# Editing an antibody against a Chloroflexota stress responsive protein

The starting design is an antibody Fv that sits across a helix and the adjoining strand of its target, a stress responsive protein from Chloroflexota.

Target: MIQHIVLFRLNESVDDLLVSDLMANFEALPAAIPEIEHLEVARDIVGRPVSCHFGLVSRFADREALQRYQAHPVHVAAFERTKAHLDHMLVLDYELEA

Starting design: VH: EVQLQESGAELMKPGASVKISCKATGYTIANMFLEWIKQRPGHSLEWIGEIILQMGMIYYNEKVKGKVTFTADASSNTAYMQLSSLTSEDSAVYYCARLRSRFDYWGQGTTLTVSS VL: DIELTQSPATLSVTPGDSVSLSCRASQSVSKILHWYQQKSHESPRLLIKYGSKLDSGIPSRFSGSGSGTDFTLSINSVETEDFGVYFCQQNYKNPYTFGGGTKLDIK

A model of the two together, with the target as the first chain:
């Protein structure tokens, strides 16, 4: 089982409505992408200088499932919307205990 | 300061292959969205595609499928674009660029000339 | 593919004139349209992001407006350093596309 965590910091174009819209695009993914074992989309609530704006906590059966998820057209479209406003992105992938 | 340094000009025969390099300094390519753009003389810019090392993903423009291959070497902080089966239509300046929501850093361009 | 159509193709002006350059998208790109300047033998330079926001270090004589399908780049009182080619670019939807360019020439 692979945990896939992505943190998004948006640029100067950001406002609360944009963050909500981008989050909604990712929240729609589990209905269309069966490889997603778990998906949580979360907004930052503290707002420190080092904080991201929102992030994803997701889970996949294996590396091949993660690759199919990333290439899935619905994921690509959701990621494109965020990428258009992105300042910085961090990714953490790790194995959960078997 | 981010800088993208491309390999030198190339003169090639039709049917050959060429590999253009893009070396980053001041920023790690593993953390950038690296884009490739073509410009024929007197023409506009054409997006070839991108490599996103953070996600292990590559996207090609459909217009170039089968023509280009993107690779990267994290240890040398260098990205590569290989063009195959060259024709005169491939004669252009090729840019690598960083995408951070828009194209904010560009290489100096690599001039490719394919002469029959 | 989202086609970006720029007009006019060439614009000849005297320094001190004010000009407007048009970019029309074949479908809505929201505000995800950016403007670049390219001088002879140089890489493109970002001027305007998100239709209307000046990039850092860009002179205030440049401005942008528009949303959806119709966008305008304006230069108030053109200076000699402004001559070159101007491109609009969208990254709303893959594949990313550029306009055909508007060449700004001295009259």

Binder residues are marked VH or VL, and numbering runs sequentially along each chain. VH Phe33 rests against target Phe79, Lys83, Leu86 and Met89. VH Glu50 and VH Arg100 form salt bridges with target Lys83 and Asp87, respectively, while VL tyrosines add hydrogen bonds. Structures and outcomes alike are computed predictions, not laboratory measurements.

## 1. What do VH glutamate 50 to lysine and VL asparagine 94 to aspartate do?

The modelled interface deteriorates sharply, leaving no reliable pose. VH Glu50 pairs with target Lys83 and VL Asn94 hydrogen-bonds to target Glu80, so both replacements probably bring like charges together.

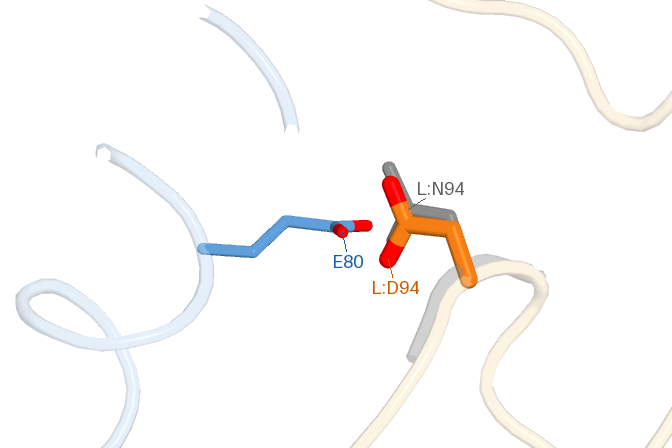
VL asparagine 94 to aspartate, overlaid on the earlier pose near target Glu80, with the old side chain gray, the new orange and the target blue. Only one of the repeated predictions is pictured each time, with dashes for its possible hydrogen bonds; the text goes by what most predictions agree on, which may be fewer bonds.

## 2. What about VH methionine 55 to leucine with VL asparagine 94 to serine?

Predicted affinity increases greatly, and this design becomes the current lead. In CDR-H2, VH Leu55 keeps target Met89 and trades His4 for Phe79 and Val91, a hydrophobic patch that plausibly suits leucine. VH Gln54 gains a hydrogen bond to the target's Met89 backbone, while VL Ser94 keeps only the backbone bond to target Glu80. Either edit could contribute.

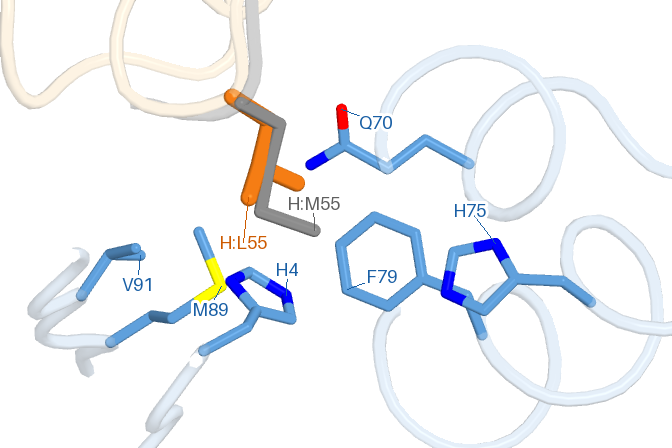
VH methionine 55 to leucine beside target His4, Phe79, Met89 and Val91.

## 3. How do VH phenylalanine 33 to tyrosine and VL tyrosine 92 to tryptophan fare?

They are predicted to weaken binding. VL Trp92 preserves the contacts with target Arg81, but VH Tyr33 loses target Phe79 and Lys83, and the VH Gln54 bond disappears. A hydroxyl may fit this largely nonpolar patch poorly.

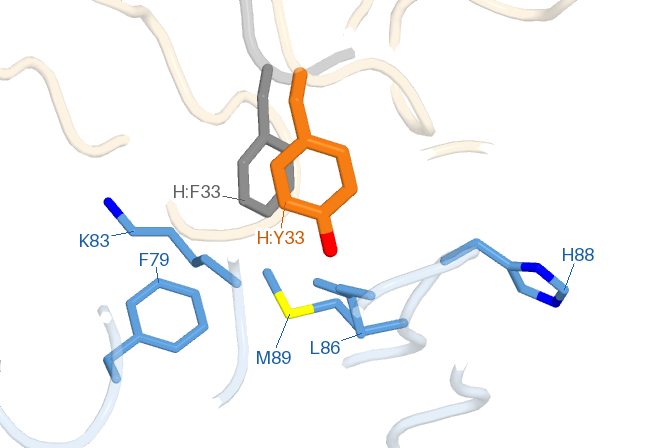
VH phenylalanine 33 to tyrosine among target Phe79, Lys83, Leu86 and Met89.

## 4. What follows from VH arginine 100 to glycine and VL tyrosine 50 to threonine?

Predicted affinity decreases steeply. Both positions let go of the target: CDR-H3 loses its salt bridge to Asp87, and CDR-L2 its hydrogen bonds to Asn11 and Ala84. The replacements are probably too small to reach.

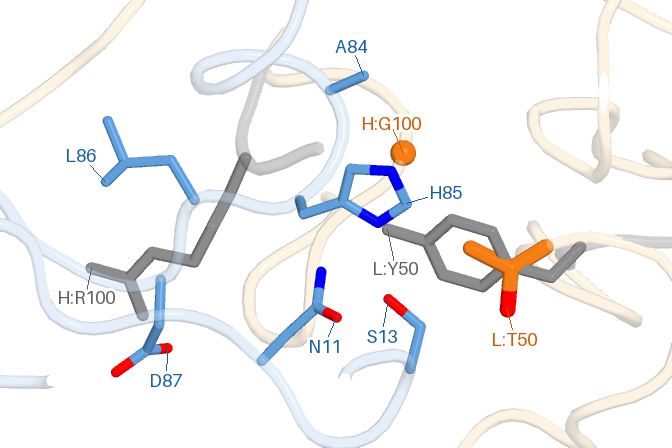
VH arginine 100 to glycine and VL tyrosine 50 to threonine near target Asn11, Ala84 and Asp87.

## 5. What about VH tyrosine 27 to leucine, VH methionine 57 to leucine and VL tyrosine 50 to histidine?

This design is predicted to bind more weakly. VH Leu27 gives up a faint contact, and VH Leu57 still meets target Gln70. VL His50 keeps the bond to target Ala84 but loses Asn11 and Ser13, a plausible cost alongside the lost VH Gln54 bond.

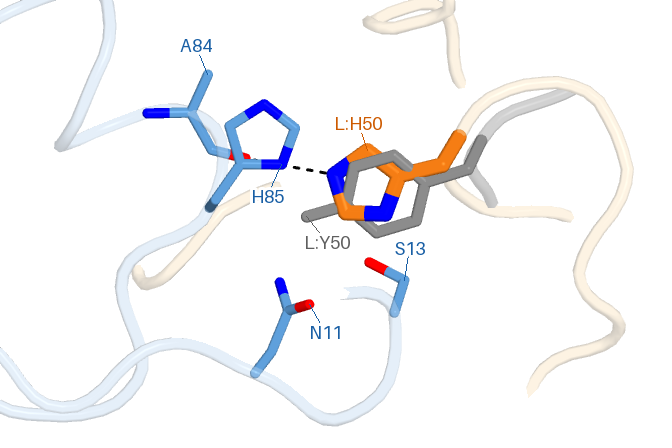
VL tyrosine 50 to histidine beside target Asn11, Ser13 and Ala84.

## 6. What do VH glutamine 54 to asparagine and VL tyrosine 92 to glutamate change?

The modelled interface deteriorates markedly, despite new CDR-H3 contacts. The shorter VH Asn54 no longer holds target Met89. VL Glu92 merely grazes target Arg81 and Glu80, and the latter may repel it.

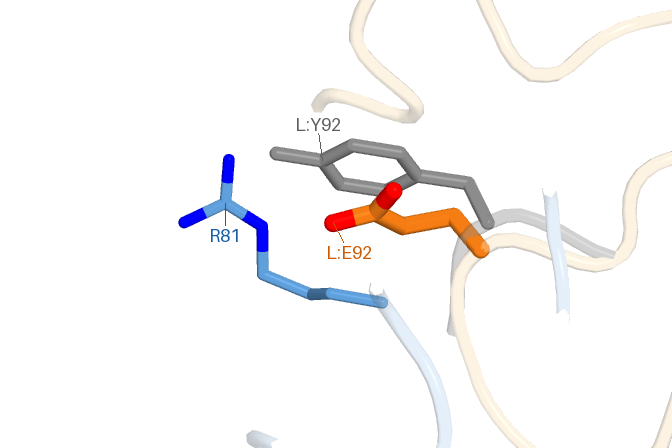
VL tyrosine 92 to glutamate beside target Arg81.

## 7. How does VH phenylalanine 33 to glutamate combine with VL serine 94 to histidine?

The pair is predicted to weaken binding severely. No dependable pose emerges, so the new contacts are unknown, but placing a charge against target Phe79, Leu86 and Met89 is likely costly.

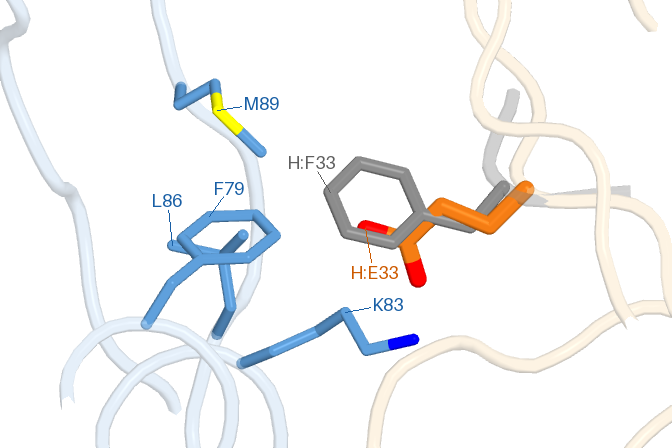
VH phenylalanine 33 to glutamate with target Phe79, Lys83, Leu86 and Met89.

## 8. What comes of VL tyrosine 50 to asparagine and VL tyrosine 96 to lysine?

Predicted affinity decreases sharply, and the binder's placement becomes uncertain. In the current lead both tyrosines make hydrogen bonds, VL Tyr96 with target Lys83, which a lysine might instead repel.

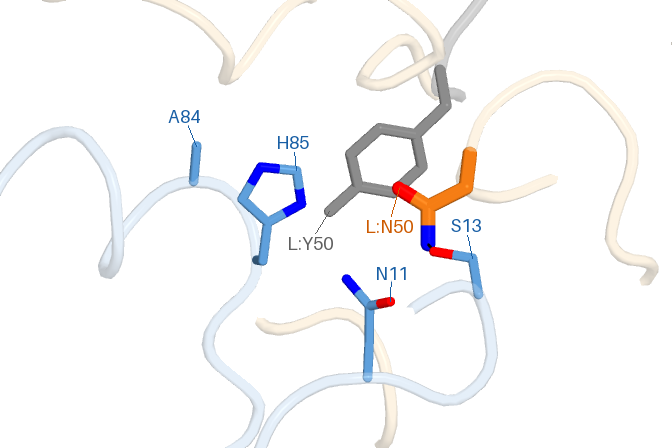
VL tyrosine 50 to asparagine with target Asn11, Ser13 and Ala84.

## 9. What about VL tyrosine 50 to valine with VL asparagine 91 to tryptophan?

The modelled interface deteriorates. VL Val50 touches target Ser13 but cannot supply tyrosine's hydrogen bonds, and VL Trp91 still only brushes target Ala84. Target Lys83 also loses its bond to VL Tyr96 and lies near the like-charged VH Arg100.

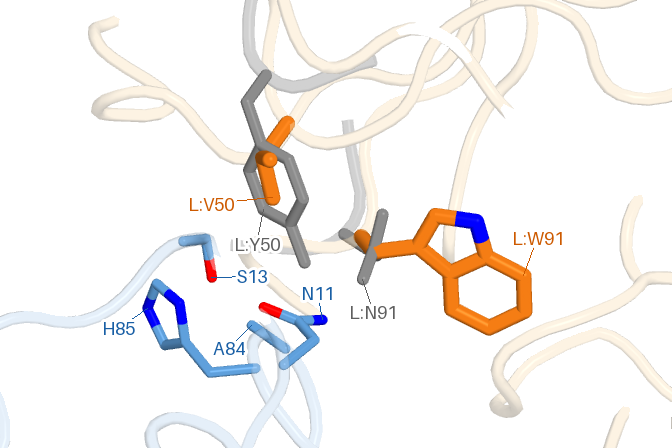
VL tyrosine 50 to valine and VL asparagine 91 to tryptophan near target Ser13 and Ala84.

## 10. How do VH phenylalanine 33 to arginine and VL tyrosine 92 to glycine fare?

The design is predicted to bind far more weakly. VH Arg33 bonds to the backbone of target Lys83 but brings positive charges together and abandons the hydrophobic patch. VL Gly92 loses target Arg81.

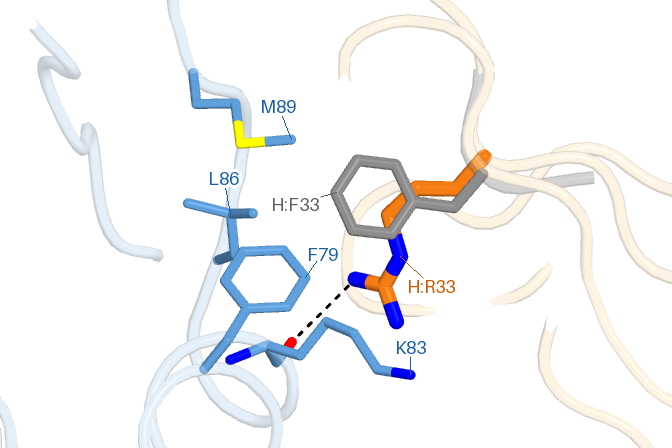
VH phenylalanine 33 to arginine among target Phe79, Lys83, Leu86 and Met89.

## 11. What do VH phenylalanine 33 to leucine, VL tyrosine 50 to serine and VL tyrosine 92 to glutamate do?

Predicted affinity decreases. VH Leu33 misses target Phe79 and Met89, VL Ser50 makes no lasting contact, and VL Glu92 loses target Arg81. New backbone hydrogen bonds from VH may soften these losses.

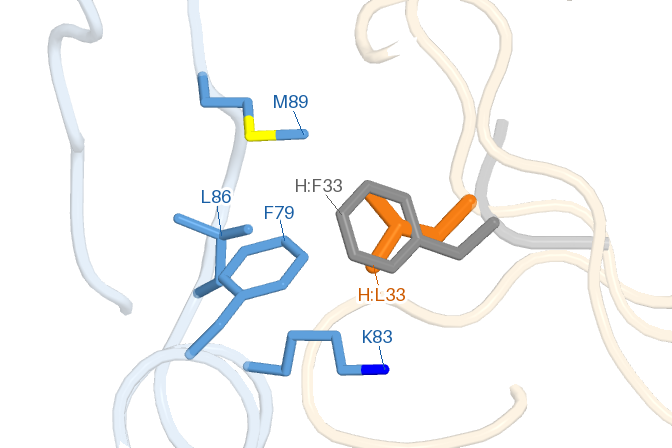
VH phenylalanine 33 to leucine among target Phe79, Lys83, Leu86 and Met89.

## 12. What follows from VH threonine 28 to proline and VH serine 101 to glycine?

The modelled interface improves, and both edits join the current lead. The contacts do not explain why: VH Pro28 stays clear of the target, and VH Gly101 gives up hydrogen bonds to target Asn11 and Leu86. The loops may simply adopt more favorable shapes.

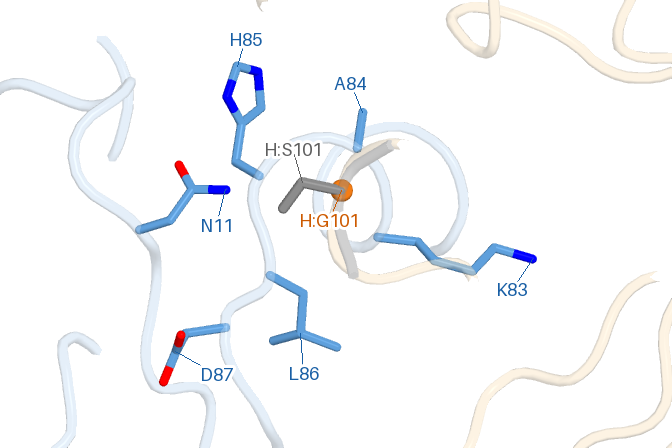
VH serine 101 to glycine near target Asn11, His85 and Leu86.

## 13. What about VL lysine 49 to arginine with VL serine 94 to glycine?

Predicted affinity is essentially unchanged, so the current lead stays. VL Arg49 preserves the framework salt bridge to target Glu12. VL Gly94 loses the side-chain bond that serine now makes to target Glu80 but keeps the backbone bond, which may suffice.

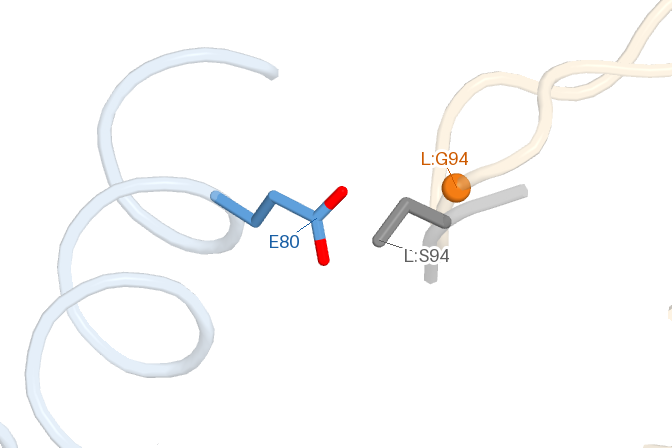
VL serine 94 to glycine beside target Glu80.

## 14. What comes of VH methionine 57 to glutamine, VH arginine 100 to aspartate and VH glycine 101 to glutamate?

Together they are predicted to weaken binding greatly. VH Gln57 and VH Glu101 gain hydrogen bonds to target Gln70 and Asn11, respectively, but the salt bridge to target Asp87 and the VH Gln54 bond vanish. An acidic loop probably sits poorly beside that aspartate.

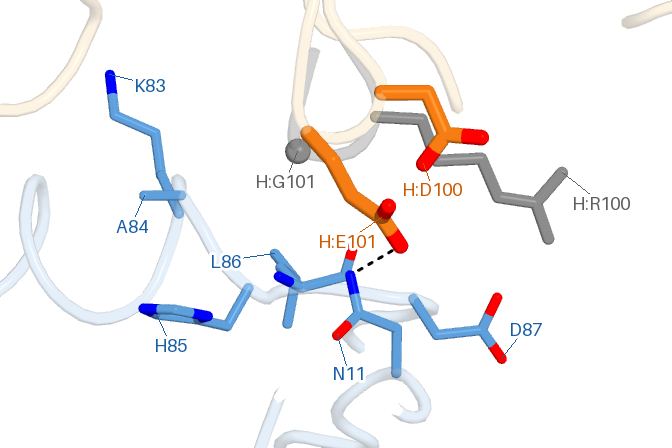
VH arginine 100 to aspartate and VH glycine 101 to glutamate near target Asn11 and Asp87.

## 15. How does VH phenylalanine 33 to glutamate combine with VH arginine 100 to valine?

The modelled interface deteriorates. VH Glu33 retains only target Lys83, VH Val100 loses target Asp87, and the VH Gln54 bond goes again. Lost packing and lost charge pairing may both contribute.

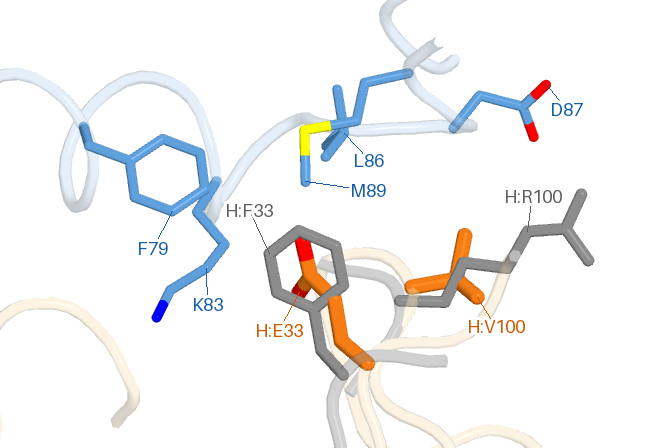
VH phenylalanine 33 to glutamate and VH arginine 100 to valine near target Phe79, Lys83 and Asp87.

## 16. What do VH glycine 56 to aspartate, VH arginine 102 to threonine and VL lysine 53 to threonine change?

This design is predicted to bind more tightly and becomes the current lead. VH Asp56 only skims target Gln67, neither threonine makes a lasting contact, and VL Lys53's bond to target Glu12 is gone. The benefit may be indirect, since VH Leu55 regains target Val91 and bonds through its backbone to target Gln70.

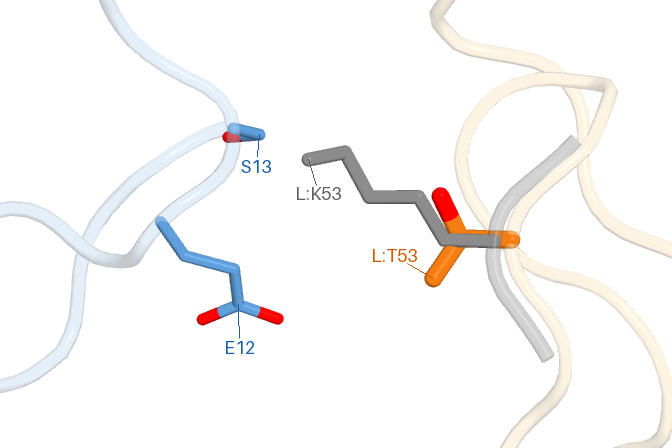
VL lysine 53 to threonine beside target Glu12 and Ser13.

## 17. How do VH arginine 100 to histidine and VL tyrosine 92 to lysine fare?

Predicted affinity decreases. VH His100, usually neutral, hydrogen-bonds to target Asp87 without a salt bridge. VL Lys92 hardly meets target Arg81, perhaps through repulsion, and VH Tyr59 loses a bond to target Gln70.

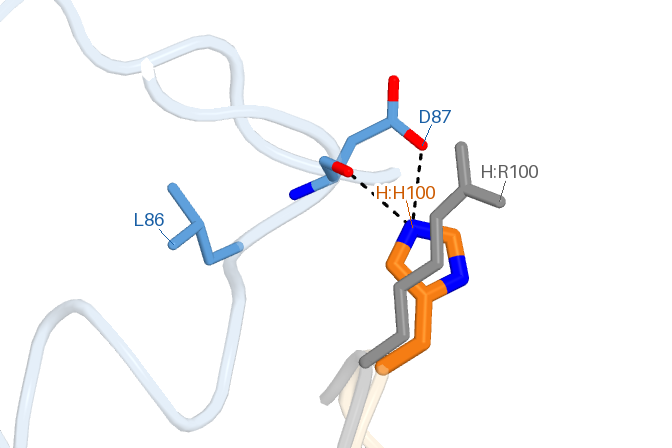
VH arginine 100 to histidine beside target Leu86 and Asp87.

## What does this target want from a binder?

Design 16 is the best overall and is predicted to bind far more tightly than the start. It combines the edits of designs 2, 12 and 16.

Final design: VH: EVQLQESGAELMKPGASVKISCKATGYPIANMFLEWIKQRPGHSLEWIGEIILQLDMIYYNEKVKGKVTFTADASSNTAYMQLSSLTSEDSAVYYCARLRGTFDYWGQGTTLTVSS VL: DIELTQSPATLSVTPGDSVSLSCRASQSVSKILHWYQQKSHESPRLLIKYGSTLDSGIPSRFSGSGSGTDFTLSINSVETEDFGVYFCQQNYKSPYTFGGGTKLDIK

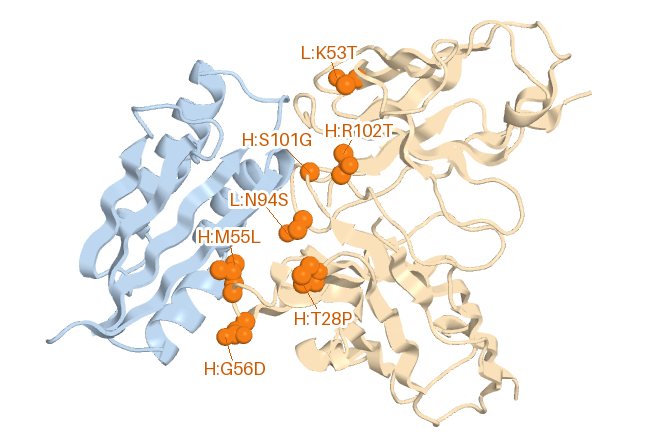
The final complex, with the target pale blue, the binder pale orange and side chains that differ from the start as orange spheres.

The predictions favor a hydrophobic center, with VH Phe33 and Leu55 covering target Phe79, Leu86, Met89 and Val91. Around it they favor opposite charges: VH Glu50 for target Lys83, and VH Arg100 for target Asp87. They also favor VH Gln54, long enough to reach the target's Met89 backbone, and tyrosines at VL 50, 92 and 96 for packing and hydrogen bonds. Small residues appear to suit VL 94 and VH 101.

Because edits always come in groups, each preference is an inference. Together, the predictions argue against polar or charged residues at VH 33, smaller replacements for those VL tyrosines, and like charges facing target Glu80, Lys83 or Asp87.